The binder covered a surface of the target, a PemK/MazF family toxin from Flavobacteriales, made up of several strands and the loops adjoining them. Aromatic and aliphatic side chains lay there among histidines and charged groups. The binder was a nanobody, and all structures and binding effects described here were predicted by computation, not measured at the bench.

Target sequence: MAFNRGDIIEIVFELPYNESSKPHPVIIISNDDVYEQDGLYICVMITHMKSKDQYTFEITDEMLVKQGDGEFSQARCHLITNVSDEDIITNGNRNSMKLNFIERLVTHIETVALR

Starting nanobody: QVQLVESGGGSVQAGGSLRLSCAASGQTLDIFLIGWFRQAPGKEREGVAALFPDDGSTYYADSVKGRFTVSLDNAKNTVYLQMNSLKPEDTALYYCAAVLFARIRRGTPVDFQYWGQGTQVTVSA

Folding the sequences together gives this model.
Amino acid sequence: MAFNRGDIIEIVFELPYNESSKPHPVIIISNDDVYEQDGLYICVMITHMKSKDQYTFEITDEMLVKQGDGEFSQARCHLITNVSDEDIITNGNRNSMKLNFIERLVTHIETVALR
Amino acid sequence: QVQLVESGGGSVQAGGSLRLSCAASGQTLDIFLIGWFRQAPGKEREGVAALFPDDGSTYYADSVKGRFTVSLDNAKNTVYLQMNSLKPEDTALYYCAAVLFARIRRGTPVDFQYWGQGTQVTVSA
């Protein structure tokens, strides 16, 4: 199973209260070599939060490969996680970010969280 | 980091109601999963209810479903636990807790990072 850098996928959160799972959207930012090495994707979390701070990368419909409906608000550039195939809802590829915007997102992550 | 302070505990007769508050400071709640827990004397701490402030999703233990309601006041950065139809077995020390949702992993019990001091709820027969 292969997803690409820039794909917006849904991962499963397992909850402690008799609930089996909650889907949550993330963006894949890692390259193919990471997956080939360890079967993992590096992802950044998406939120519905409308307020902005230094960690915000705003997501707009023009950035998306498929026509959007305003369903995403921002990526939280300090909230980075790794994800394996078993964490991903297989029919949950919701959209993808266009290549030039992926590069801007990764640059923002570096600027606010990694330097 | 986020600091959590519970309030609203007290004594009530069976069938009564109480509302607990969990006031958060230091960070906005929208990047956390918020949980309510309780621990009765001689028992293990157990999860009661949870809230994702980001999308408003709520979750409840079966023992409280239909009786307890968790809610959020964004303006006050405060989560509430409304407890109705209280029973003696609801007697416990009640805690709120928070964990960054980026730390939640499939197949691993959620390990909450931040805890309040707790507020006592006592329900008499």

Residues are numbered sequentially along each chain, not by an antibody scheme. In the starting model, the binder's CDR2 met the target's Tyr17, Lys22, Thr47 and His48. CDR3 lay against the target's Phe13, His24 and Met45 and extended to Glu14 and Asp87, while CDR1 touched Met49 and Leu79. Each variant was built on the best design so far and compared with it.

## Variant 1: positions 31, 54 and 55

With I31M in CDR1 and D54N and D55S in CDR2, predicted affinity was lower, and the starting design was retained. The binder's Ile31 had rested on the target's Leu79, Asp54 had hydrogen-bonded to His48, and Asp55 had formed a salt bridge with Lys22. The variant could not be placed reliably. Removing two negative charges from beside a histidine and a lysine was a plausible cause, though the changes were not separated.

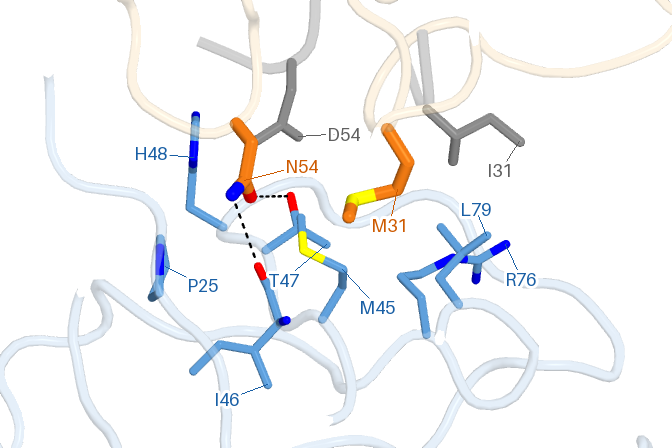
D54N and I31M near the target's Thr47, His48 and Leu79, with old side chains in gray, new ones in orange and target residues in blue. The close-ups each come from a single predicted structure, whose polar contacts are dashed; the text counts only contacts that most of the models share.

## Variant 2: position 54

The single change D54K ranked far worse. The binder's aspartate had packed against the target's Thr47 and His48, hydrogen-bonding to both the backbone and the side chain of the histidine. With lysine, no dependable binding mode emerged. A long, positive side chain that cannot accept hydrogen bonds was probably a poor substitute for a compact carboxylate.

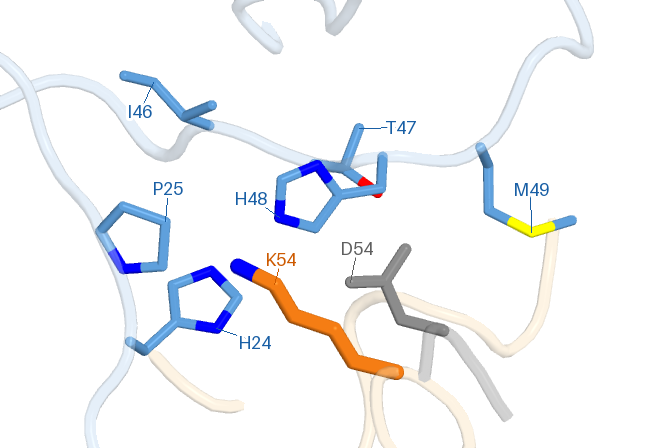
D54K beside the target's His24, Thr47, His48 and Met49.

## Variant 3: positions 30, 57 and 101

D30S, S57K and F101R, one in each CDR, were together predicted to destabilize the complex severely. The binder's Asp30 had touched the target's Met49, Ser57 had grazed Lys22, and Phe101 had lain against Phe13, His24, Met45 and Thr47. The new arrangement was too uncertain to interpret. Putting a charge on that largely nonpolar patch, or one lysine beside another, could each have been costly.

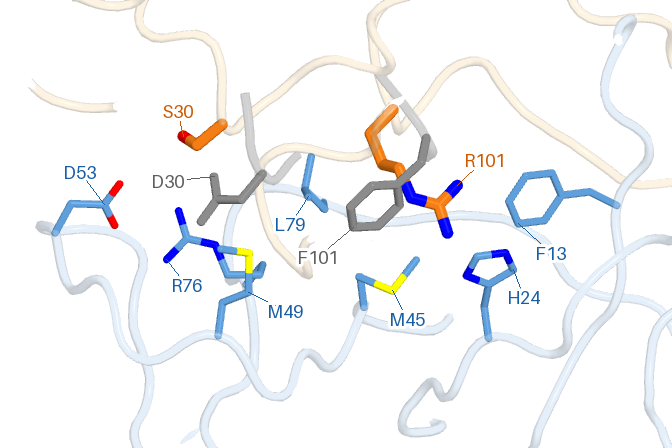
F101R and D30S with the target's Phe13, His24, Met45 and Met49.

## Variant 4: position 112

F112N, in CDR3, was expected to enhance affinity greatly, and the variant became the best design so far. Neither side chain made lasting contact with the target, so the effect appeared indirect. The binder's Leu33 gained packing against the target's Pro16 and Tyr17, and framework Phe37 against Tyr17, while Ile31 left Leu79 and Phe52 left Phe13. Removing the bulky ring may have let the target's Pro16–Tyr17 loop settle against the nanobody.

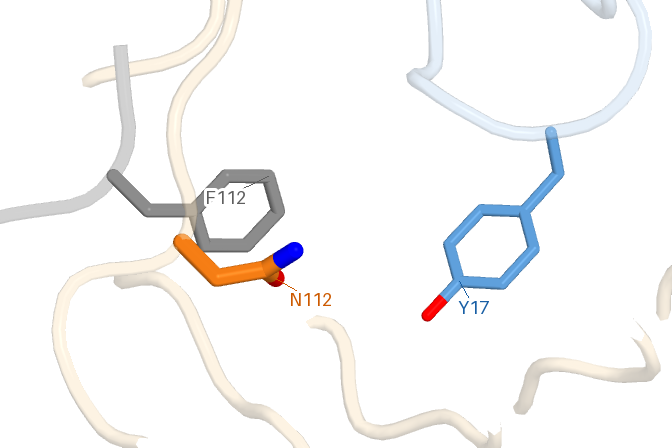
F112N and the target's Tyr17.

## Variant 5: position 57

For S57R, in CDR2, predicted affinity was much lower. The binder's serine had only brushed the target's Lys22, and the arginine variant had no well-defined position on the target. Repulsion from that lysine, or crowding by the larger side chain, could explain why so marginal a contact proved sensitive.

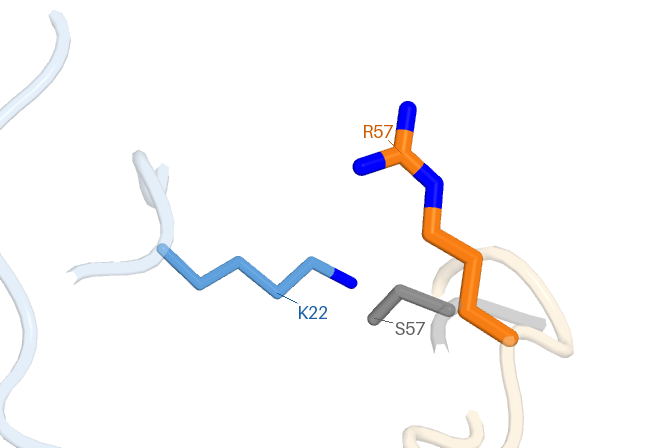
S57R next to the target's Lys22.

## Variant 6: positions 33, 59 and 101

The combination of L33I, Y59L and F101Y ranked much worse. The binder's Leu33 had packed against the target's Pro16 and Tyr17, Tyr59 against Tyr17 and Ser20, and Phe101 against His24 and Met45. No trustworthy model of the new contacts was obtained. Each change preserved some hydrophobic character, but altered branching, a lost ring or an added hydroxyl might have spoiled a close fit.

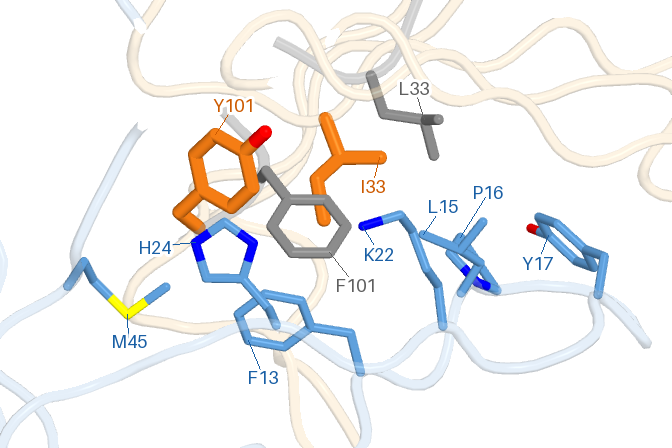
F101Y and L33I with the target's Pro16, Tyr17, His24 and Met45.

## Variant 7: positions 29, 106 and 111

L29F in CDR1, with R106N and D111E in CDR3, was predicted to stabilize the complex, and all three changes were carried forward. The binder's Phe29 reached the target's Ser51, where leucine had made no persistent contact. Arg106 had by this stage merely leaned on the target's Asp87, whereas Asn106 hydrogen-bonded to Asp87 and the Asn82 backbone and also packed against Ile11. A short amide, able both to donate and to accept hydrogen bonds, seemed well suited to this polar site.

Binder position 111 stayed clear of the target. Elsewhere, the binder's Phe37, Ile104 and Val110 gained contact with the target's Pro16, Met45 and Phe13, respectively. The benefit could not be assigned to one change.

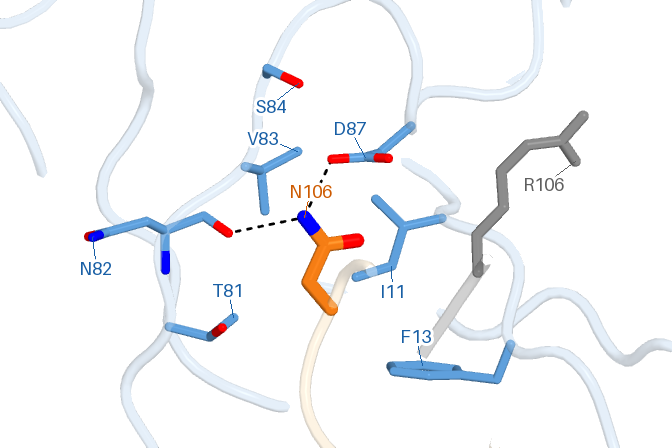
R106N among the target's Ile11, Asn82 and Asp87, with the old binder laid onto the new pose.

## Variant 8: positions 59, 105 and 112

When Y59I, R105Y and N112I were introduced together, predicted affinity was higher, making this the best design so far. The binder's Ile112 packed against the target's Pro16, which asparagine had scarcely reached, a natural pairing of nonpolar groups. Ile59 kept tyrosine's contact with the target's Tyr17 but gave up Ser20 and a hydrogen bond to Asn18. Binder residue 105 only grazed the target's Phe13 in either form.

The binder also gained Phe32 packing against the target's Lys22 and a backbone hydrogen bond from Ala49 to Tyr17, while Leu33 left Pro16 and Val110 left Phe13. Of the changed residues, only Ile112 added contact, although its effect was not isolated.

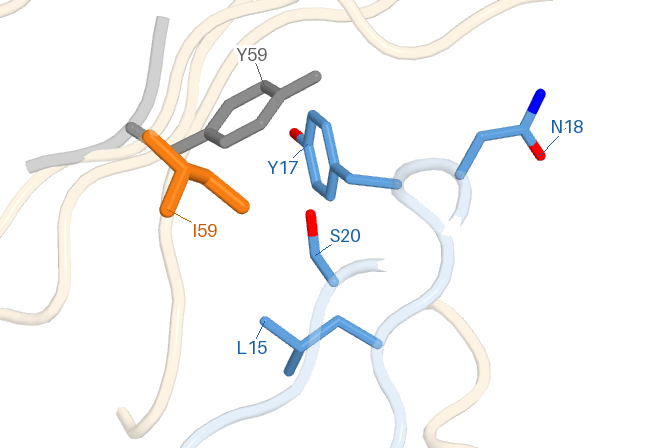
Y59I beside the target's Tyr17, Asn18 and Ser20.

## Variant 9: positions 29, 59 and 106

Three reversions, F29L, I59Y and N106R, were expected to reduce affinity sharply. The binder's Phe29 had been lying against the target's Ser51, Asp53 and Arg76, and Asn106 had been bonded to Asn82 and Asp87. Neither replacement held on to the target. The binder shifted, its Tyr59 meeting the target's Asn18 instead of Tyr17, and its Asp30 losing a salt bridge with Arg76. Releasing both the CDR1 and CDR3 contacts probably outweighed the little packing gained elsewhere.

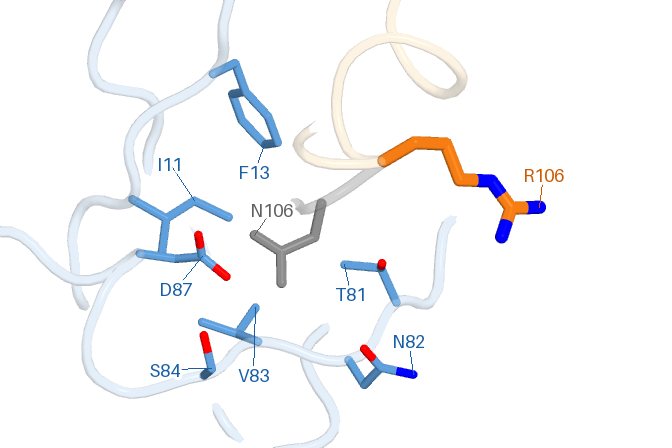
N106R with the target's Ile11, Asn82 and Asp87.

## Variant 10: positions 59, 100 and 105

I59Y, L100T and Y105R left predicted affinity essentially unchanged and were not kept. The binder's Tyr59 retained contact with the target's Tyr17 and added Ser20. Binder position 100 remained out of contact, and 105 still only skimmed the target's Phe13. Since two changes from variant 8 had been undone without evident cost, N112I became the likeliest source of that earlier gain.

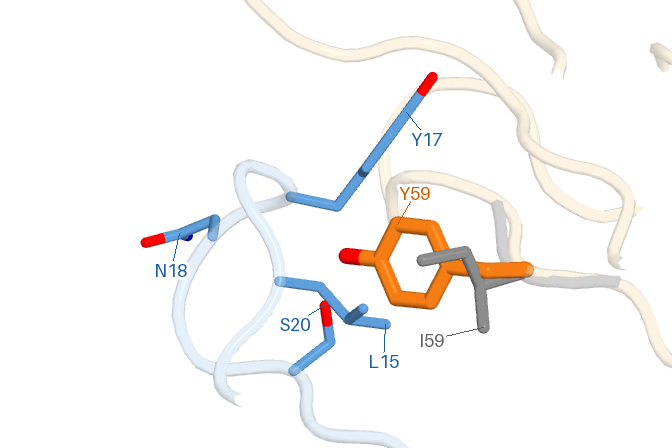
I59Y near the target's Leu15, Tyr17 and Ser20.

## Variant 11: position 54

D54E ranked worse. The binder's glutamate kept the hydrogen bond to the target's His48 backbone and lost the one to its side chain, instead bonding to His24 and touching Met49. Farther away, the binder's Phe32 left the target's Phe13, and Asn106 lost its bond to the Asn82 backbone. Because the charge was conserved, the extra methylene probably disturbed the fit, even though the residue itself touched more of the target.

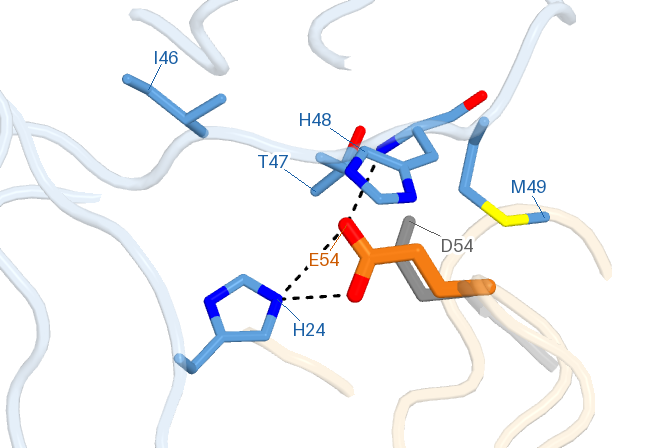
D54E among the target's His24, Thr47, His48 and Met49.

## Variant 12: positions 33, 54 and 112

With L33W, D54Q and I112L, the complex was predicted to be strongly destabilized. The binder's Leu33 and Ile112 had rested on the target's Tyr17 and Pro16, respectively, and Asp54 had held His48. The variant's placement was unresolved. Glutamine combined extra length with loss of charge, and tryptophan may have crowded the target's loop, but their shares were unknown.

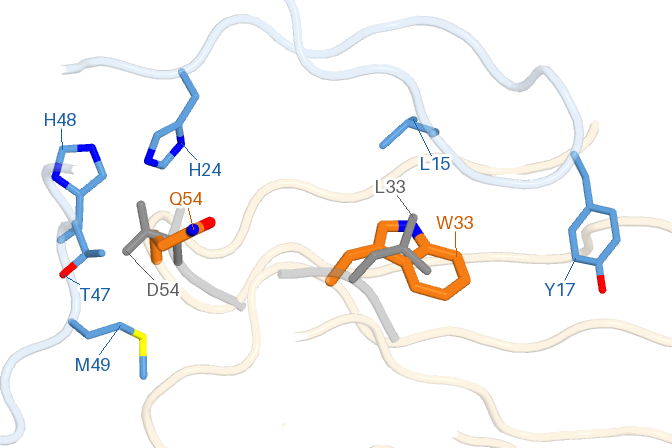
D54Q and L33W with the target's Tyr17, Thr47 and His48.

## Variant 13: positions 29, 50 and 52

F29S in CDR1, with A50V and F52P in CDR2, gave a far lower predicted affinity. The binder moved, and its Ser29 hydrogen-bonded to the target's Gln74 and Ser51 backbone, with further new bonds from Thr28 and Asp30. However, the binder's Val50 lacked alanine's contact with the target's Tyr17, and Pro52 kept Lys22 but lost Leu15. The binder's Leu33 and Trp36 also parted from Tyr17. New polar contacts in CDR1 apparently could not compensate for loosening the hold on this tyrosine.

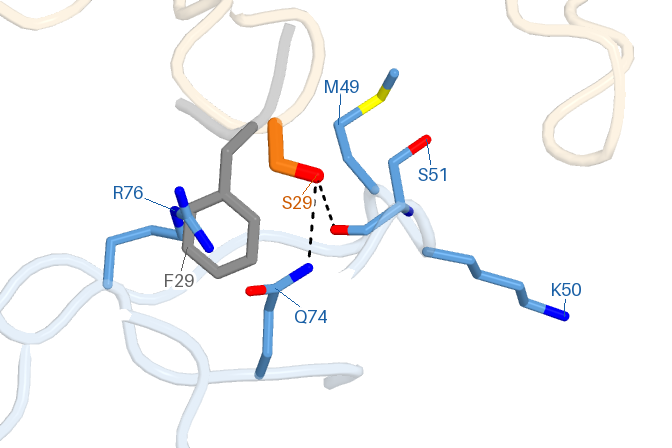
F29S near the target's Ser51, Gln74 and Arg76, with the old binder laid onto the new pose.

## Variant 14: positions 33, 54 and 59

L33I, D54R and I59Q together ranked far worse. The binder's Leu33 and Ile59 had both packed against the target's Tyr17, and Asp54 had bonded to His48. No reliable geometry was found for the variant. Arginine repeated the charge reversal of D54K and might have sufficed to cause the loss, although the other changes could have contributed.

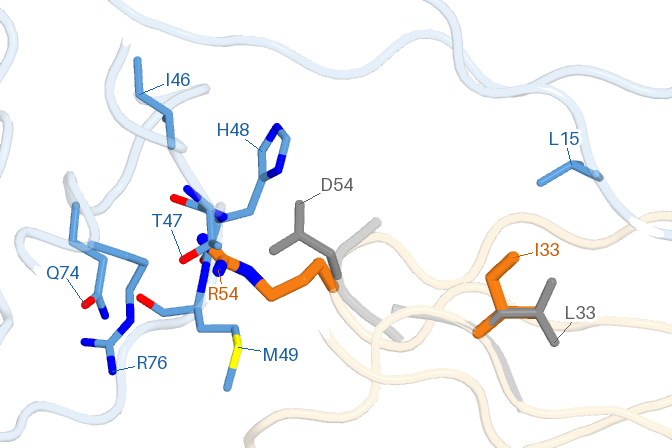
D54R and L33I near the target's Leu15, Thr47 and His48, with the variant laid onto the earlier design's pose.

## Variant 15: positions 54, 106 and 110

D54E, N106R and V110P were expected to reduce affinity greatly. The binder's Glu54 bonded to the target's Thr47 in place of the His48 side chain, while Arg106 bonded to Asn82 and formed a salt bridge with Asp87. The binder's Val110 had shared a backbone hydrogen bond with the target's Glu14 and packed along Glu14, Leu15 and Pro16, whereas proline touched only Pro16. Proline lacks an amide hydrogen and constrains the chain, which may explain the broken pairing. The new salt bridge did not rescue the combination.

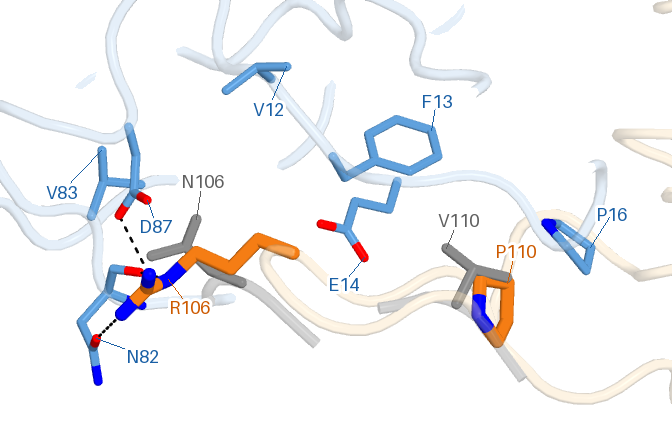
N106R and V110P with the target's Glu14, Pro16, Asn82 and Asp87.

## Variant 16: position 57

S57D ranked about the same and was not adopted. The binder's serine had by now been hydrogen-bonding to the target's Lys22, and aspartate replaced this with a salt bridge. The binder's Asp54 also gained a bond to the target's Met49 backbone. As binder Asp55 already paired with Lys22, a second negative charge may have had little to add.

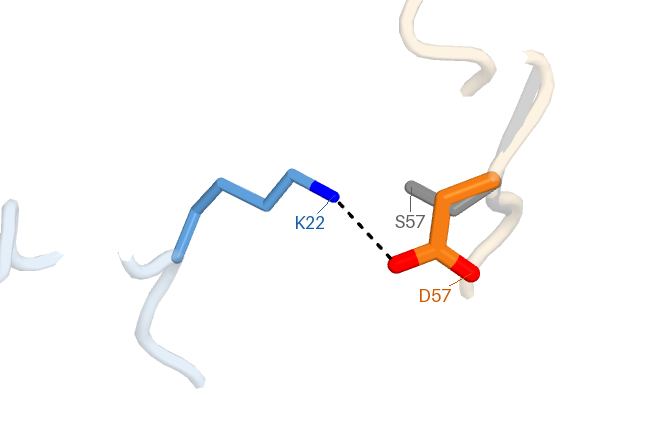
S57D beside the target's Lys22.

## Variant 17: position 59

With I59Y alone, predicted affinity was practically level, so isoleucine stayed. Both binder side chains packed against the target's Tyr17, and tyrosine also reached Ser20. The shared contact seemed to be sufficient, suggesting that the loss in variant 9 arose from its other two changes.

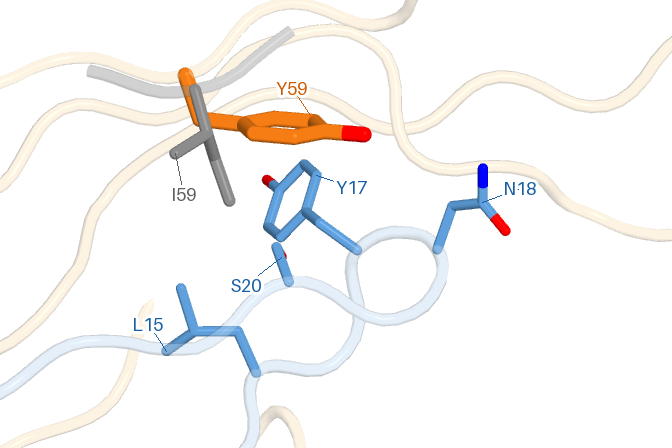
I59Y with the target's Tyr17, Asn18 and Ser20.

## Variant 18: positions 54, 59 and 106

Combining D54E, I59Y and N106R was predicted to destabilize the complex substantially. The binder's Glu54 again exchanged the target's His48 side chain for His24, and Tyr59 lay against Tyr17 and Ser20. The binder's Arg106 made no stable contact, forfeiting the bonds to the target's Asn82 and Asp87. D54E alone had cost less and I59Y had been neutral, which implicated N106R in the additional loss.

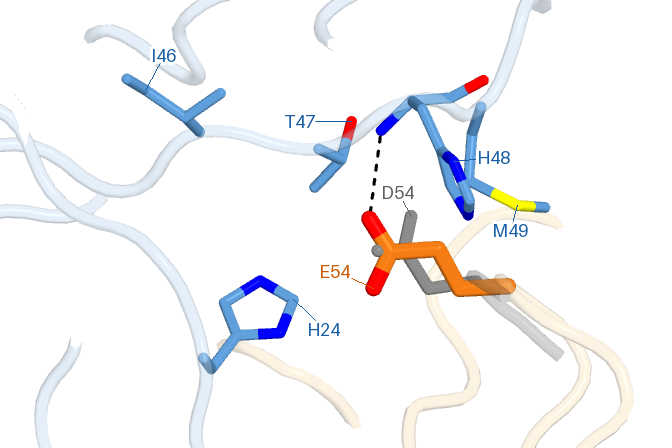
D54E beside the target's His24, Thr47 and His48.

## The resulting design

Variant 8 was the best design overall. It carried L29F, Y59I, R105Y, R106N, D111E and F112I, ranked far better than the starting nanobody, and had a confidently modelled interface.

Final sequence: QVQLVESGGGSVQAGGSLRLSCAASGQTFDIFLIGWFRQAPGKEREGVAALFPDDGSTIYADSVKGRFTVSLDNAKNTVYLQMNSLKPEDTALYYCAAVLFARIYNGTPVEIQYWGQGTQVTVSA

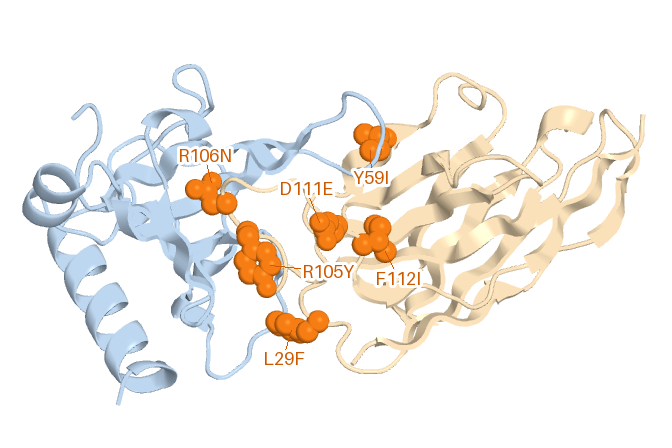
The whole final complex, with the target in pale blue, the binder in pale orange and side chains that differ from the start as orange spheres.

The predictions favored a nonpolar cradle for the target's Leu15–Tyr17 loop, built from the binder's Phe32, Leu33, Phe37, Ala50, Phe52, Val110 and Ile112 and secured by backbone hydrogen bonds from Trp36, Ala49 and Val110. Binder position 112 did better without phenylalanine, and 59 accepted isoleucine or tyrosine. The binder's Phe101 covered the target's His24, Met45 and Thr47, and Phe29 lay against Ser51, Asp53 and Arg76, though neither was changed alone.

At polar sites, the predictions favored short side chains on the binder: aspartate at 54 for the target's His48, serine or aspartate at 57 alongside Asp55 for Lys22, and probably asparagine at 106 for Asn82 and Asp87. Binder positions 100, 105 and 111 contributed little direct contact. The clearest things to avoid were positive side chains at binder positions 54 and 57 and a longer acid at 54. Proline at 110 and disruption of the packing around the target's Tyr17 also appeared unfavorable, although that evidence came only from combined changes.